# Side-chain choices in a nanobody against an anti-anti-sigma factor

The target is an anti-anti-sigma factor from Micromonosporaceae, possibly a single domain of it.

Target sequence: MDQGGSAPVFAASAQLDGDHLHVVVHGEVDMATADTMLQTALREPAQRLTLDLRTVSFFDSAAIHAVVQLARRFPGTLTVLPSRQVRRVLEIAGLAGQDWLDRG

Starting nanobody, numbered sequentially along the chain: AVQLQASGGGFVQPGGSLRLSCAASGFTGHIFATGWFRQAPGKEREFVSAINSFSGKTYYADSVKGRFTISRDNSKNTVYLQMNSLRAEDTATYYCAATTRVGGRDAEDYDYWGQGTQVTVSS

All structures and outcomes here are computed rather than measured, with each effect read from a comparison of predicted interfaces.

## Hydrophobic contacts in CDR3 and CDR2

The first trial changes binder valine 102 to leucine, and predicted binding is far weaker than for the starting design, which remains the parent. Val102, in CDR3, rests against the target's helical residues Val89 and Ile92. With leucine, the model cannot place the nanobody reliably. Both side chains are hydrophobic, so the likely problem is shape: leucine reaches further and branches at a different carbon.

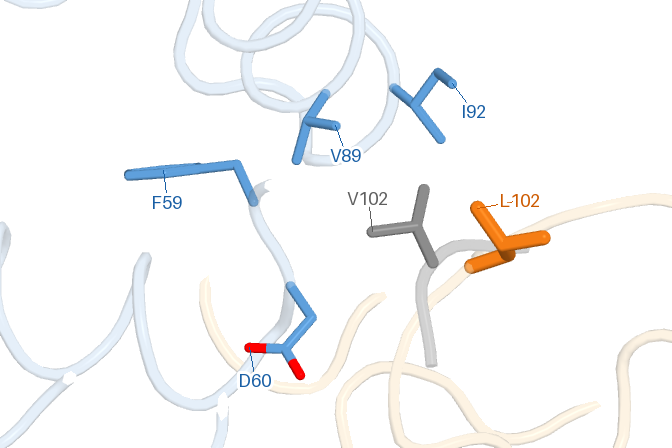
Valine 102 to leucine, laid onto the parent's pose, with the old side chain gray, the new one orange and target Phe59, Asp60, Val89 and Ile92 blue. These views use one predicted model apiece and draw its polar contacts as dashes; the text goes by what most predictions agree on, which may be fewer bonds.

Changing phenylalanine 54 to arginine, in CDR2, puts the variant far behind in the prediction. The parent's ring lies against Ser61, Ile64 and His65 on a target helix, whereas the variant has no dependable binding geometry. A flexible, charged side chain is probably a poor cover for the nonpolar Ile64.

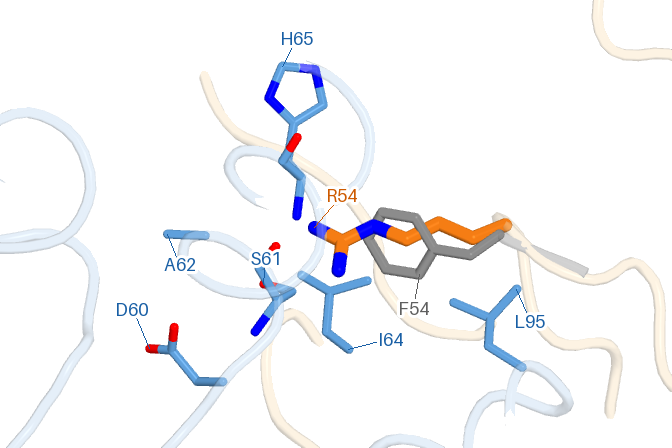
Phenylalanine 54 to arginine, laid onto the parent's pose near target Ser61, Ile64 and His65.

With asparagine 52 to leucine, the nanobody is far more likely to bind, by the model. This CDR2 position touches target Ala93 both before and after, so the gain involves no new partner. Leucine plausibly suits the alanine's methyl group better than a polar amide, which is costly to pull out of water unless it finds a hydrogen bond. The Leu52 variant becomes the parent.

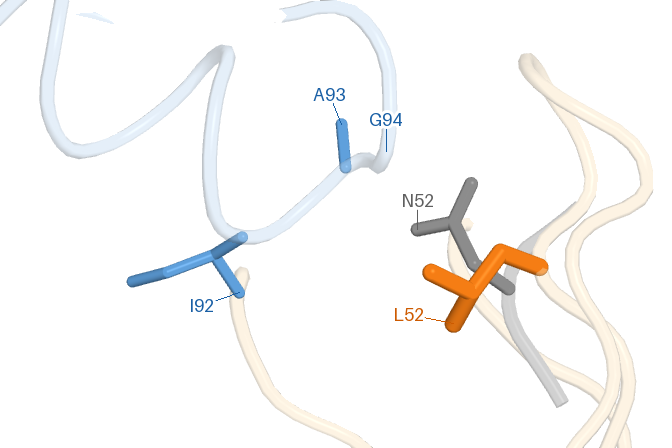
Asparagine 52 to leucine, beside target Ile92, Ala93 and Gly94.

## The aromatic rings of CDR1 and CDR2

The substitution of phenylalanine 32 to serine scores far below the parent. Phe32, in CDR1, bridges two helical stretches of the target, meeting Ile64 on one and Ile92 and Ala93 on the other. The serine variant yields no trustworthy complex, presumably because a small polar group leaves this greasy patch uncovered.

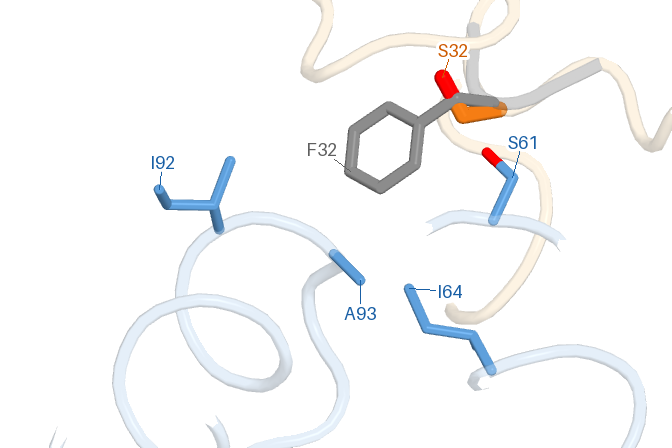
Phenylalanine 32 to serine, overlaid on the parent's pose with target Ser61, Ile64, Ile92 and Ala93.

Taking phenylalanine 32 to isoleucine also makes predicted binding much weaker. The model finds no firm arrangement to replace the ring's contacts with target Ile64, Ile92 and Ala93. Isoleucine is thoroughly nonpolar, which suggests that the position needs the reach or flat face of the ring as well as its hydrophobicity.

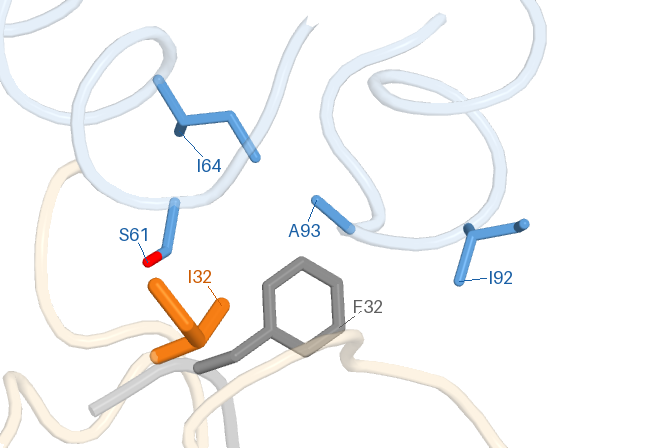
Phenylalanine 32 to isoleucine, among target Ser61, Ile64, Ile92 and Ala93.

In CDR2, phenylalanine 54 to leucine leaves the nanobody much less likely to bind, by the model. The parent's packing against target Ser61, Ile64 and His65 gives way to an uncertain placement. An aromatic ring offers a broad surface to both an isoleucine and a histidine, and the smaller leucine may be unable to span them.

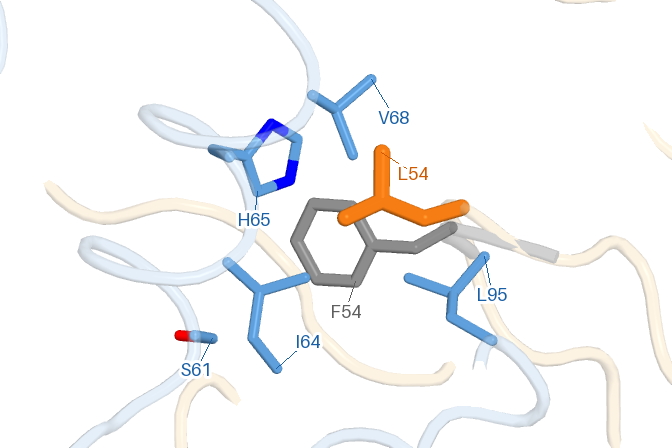
Phenylalanine 54 to leucine, with target Ser61, Ile64, His65, Val68 and Leu95.

## The rim of the interface

Changing glycine 103 to tryptophan, in CDR3, gives a variant that scores far below the parent. Gly103 only grazes target Ile92, yet with tryptophan the model settles on no clear complex. Light contact need not mean spare room: the large indole may crowd the interface, or the loop may rely on backbone angles that glycine adopts most easily.

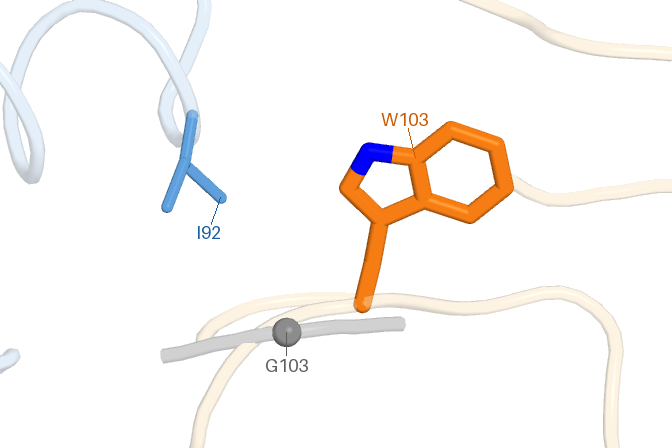
Glycine 103 to tryptophan, laid onto the parent's pose beside target Ile92.

The trial of lysine 57 to glutamine comes out about level in the prediction. Either side chain at this CDR2 position merely brushes target Gly94, so the lysine's positive charge appears to contribute little. The parent keeps Lys57.

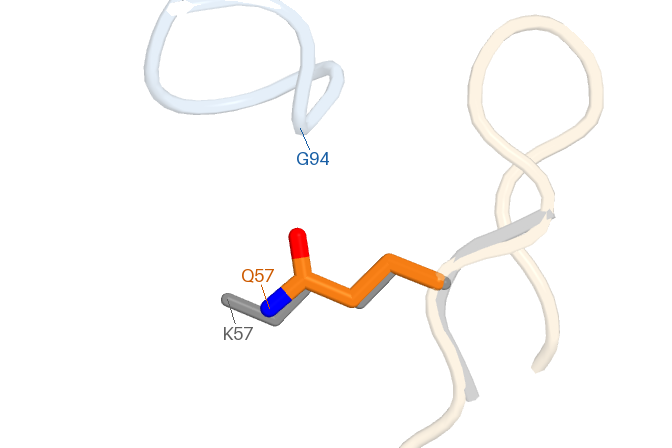
Lysine 57 to glutamine, near target Gly94.

With glycine 29 to asparagine, in CDR1, predicted binding is weaker. Gly29 has only a glancing contact with target Met31, while Asn29 leans on target His65, and binder Phe54 picks up a contact with target Leu95. These added contacts do not explain the decline. Losing glycine's backbone freedom may cost more than they return, and Gly29 stays.

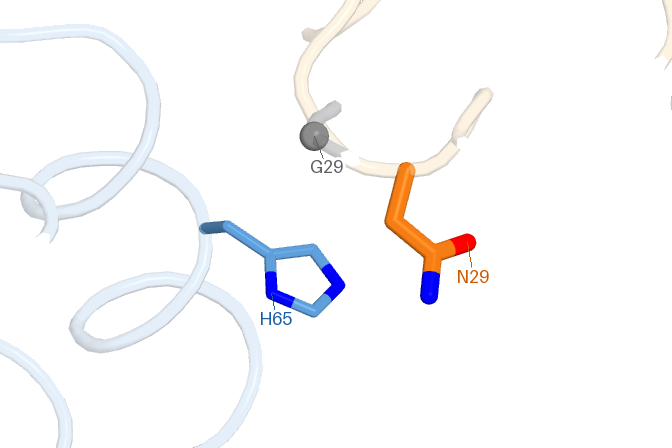
Glycine 29 to asparagine near target His65, with the parent laid onto the variant's pose.

## Around target Ala93 and Ser61

The substitution of serine 55 to glutamine comes out far behind in the prediction. Ser55, in CDR2, forms a hydrogen bond to the backbone of target Ala93 and nestles against the loop residues Gly94 and Leu95 that follow it. The glutamine variant cannot be positioned with confidence. Glutamine can form hydrogen bonds too, but its polar group probably sits too far out for such a close approach.

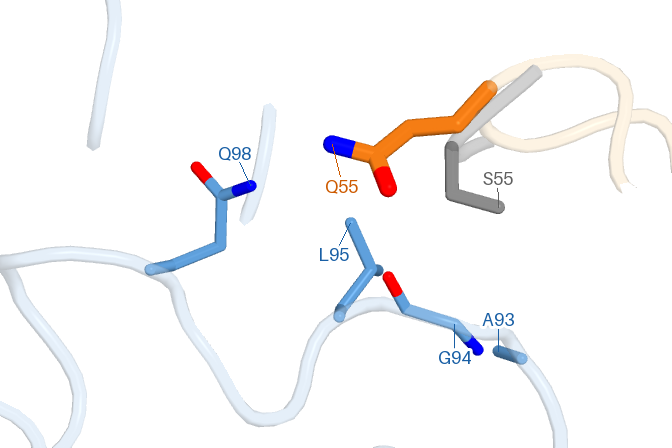
Serine 55 to glutamine, with target Ala93, Gly94, Leu95 and Gln98.

Changing phenylalanine 54 to lysine makes binding far less likely, by the model. No reliable interface takes the place of the ring's contacts with target Ser61, Ile64 and His65. Lysine, arginine and the uncharged leucine all fare badly here, so loss of the ring is a better common explanation than added charge.

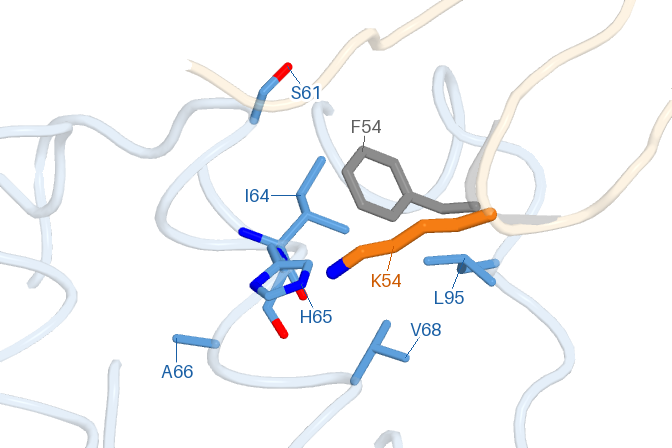
Phenylalanine 54 to lysine, overlaid on the parent's pose near target Ser61, Ile64 and His65.

In CDR3, threonine 100 to glutamine scores below the parent. The backbone at this position keeps its hydrogen bond to target Ser61, but the backbone of binder His30 loses its own bond to that serine. The longer side chain may shift how the loops sit around Ser61. A substitution can thus preserve its own contact while disturbing one in another loop.

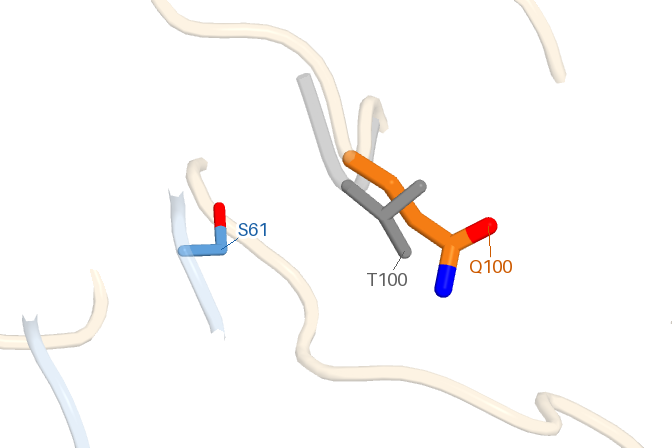
Threonine 100 to glutamine, beside target Ser61.

Predicted binding is much weaker after changing phenylalanine 32 to valine. Where the ring reaches target Ile64, Ile92 and Ala93, the short branched side chain leaves the model unsure how the proteins meet. Together with serine and isoleucine, this points to a need for a large, flat side chain at this CDR1 position.

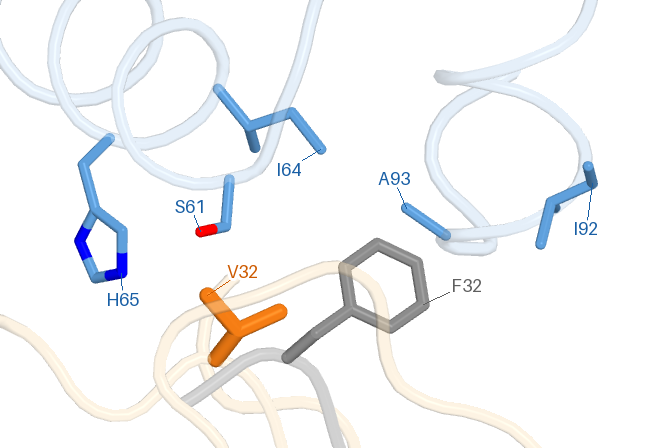
Phenylalanine 32 to valine, among target Ser61, Ile64, His65, Ile92 and Ala93.

## Along the CDR3 and CDR2 loops

The substitution of arginine 105 to leucine comes out ahead in the prediction. Neither residue at this CDR3 position makes lasting contact with the target, but nearby binder Val102 gains a contact with target Asp60. The benefit therefore seems indirect, perhaps through a change in how the loop settles, though the contacts do not establish the cause. Leu105 joins Leu52 in the parent.

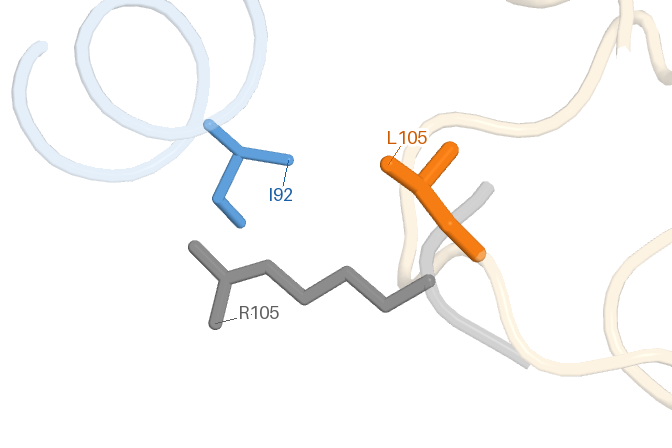
Arginine 105 to leucine, shown with target Ile92.

Changing serine 55 to arginine drops the variant far below this parent in the prediction. Serine's hydrogen bond to the target's Ala93 backbone and its packing with Gly94 and Leu95 give way to a poorly defined complex. Arginine and glutamine differ in charge but are both long, so size is the likelier shared problem.

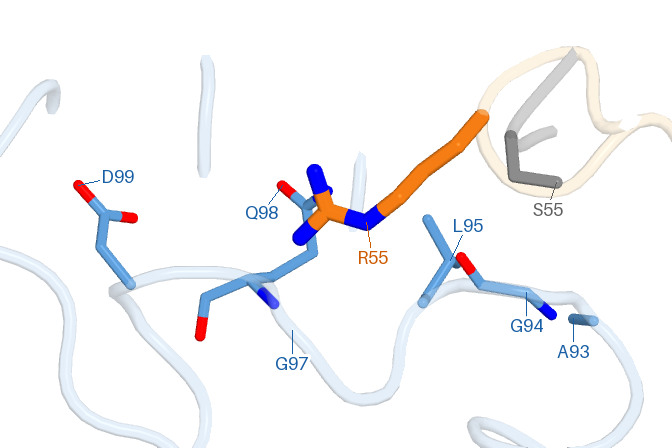
Serine 55 to arginine, laid onto the parent's pose with target Ala93, Gly94, Leu95, Gly97, Gln98 and Asp99.

With threonine 100 to serine, the nanobody is less likely to bind, by the model. The backbone hydrogen bond to target Ser61 persists, and the contacts offer no explanation. Since both the smaller serine and the longer glutamine fall behind, threonine's branched shape may help hold this part of CDR3 in place.

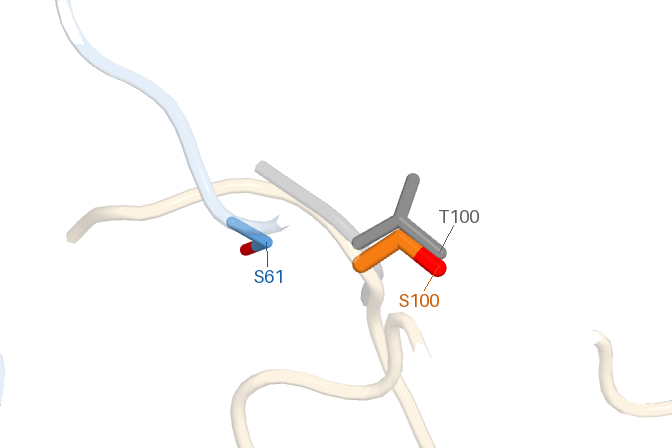
Threonine 100 to serine, beside target Ser61.

The substitution of glycine 103 to phenylalanine gives much weaker predicted binding. Glycine's faint touch on target Ile92 is not turned into aromatic packing that the model can trust, and the whole placement becomes doubtful. This echoes tryptophan, although two bulky replacements cannot distinguish a lack of space from a need for glycine's flexibility.

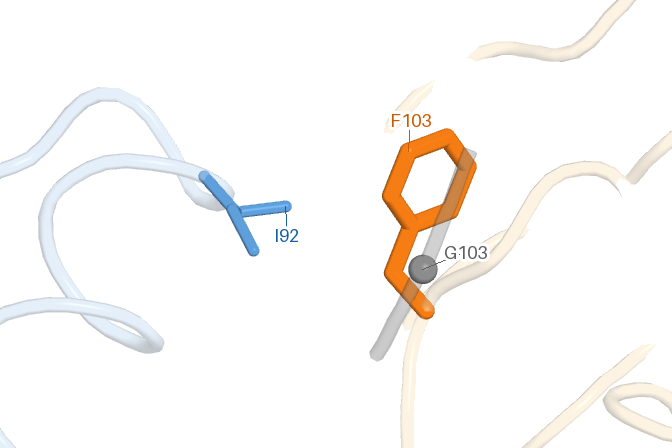
Glycine 103 to phenylalanine, next to target Ile92.

## The whole interface

The best design carries asparagine 52 to leucine and arginine 105 to leucine. It scores far above the starting nanobody, and its interface is predicted with confidence.

Final sequence: AVQLQASGGGFVQPGGSLRLSCAASGFTGHIFATGWFRQAPGKEREFVSAILSFSGKTYYADSVKGRFTISRDNSKNTVYLQMNSLRAEDTATYYCAATTRVGGLDAEDYDYWGQGTQVTVSS

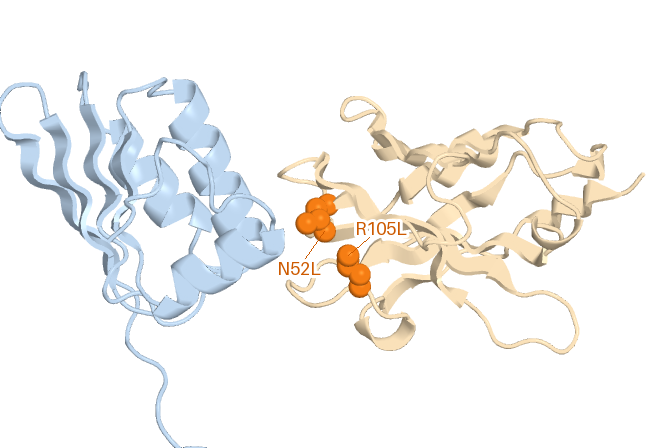
The final complex, with the target pale blue, the binder pale orange and the substituted Leu52 and Leu105 side chains as orange spheres.

The predictions favor a binder that covers the target's nonpolar helical surface with closely fitted side chains. Two aromatic rings appear central: binder Phe54 against target Ser61, Ile64 and His65, and binder Phe32, which in the final design rests on target Ile92 and Ala93. Leucine is strongly preferred to asparagine at position 52, facing target Ala93, while the compact Val102 suits target Asp60, Val89 and Ile92.

The hydrogen bonds in the final model all involve backbone. Binder His30 and Thr100 hold target Ser61 through their main chains, and the small Ser55 reaches the main chain of target Ala93. Threonine is the best of the residues tried at position 100. Away from direct contact, the model prefers leucine to arginine at position 105, and at the rim it accepts lysine or glutamine at position 57.

The changes to avoid in the binder, by these predictions, are removing either ring, lengthening the side chain at position 55 or 102, putting a bulky aromatic in place of Gly103 and, less severely, putting asparagine in place of Gly29. Added hydrophobic surface appears to pay only where its shape fits.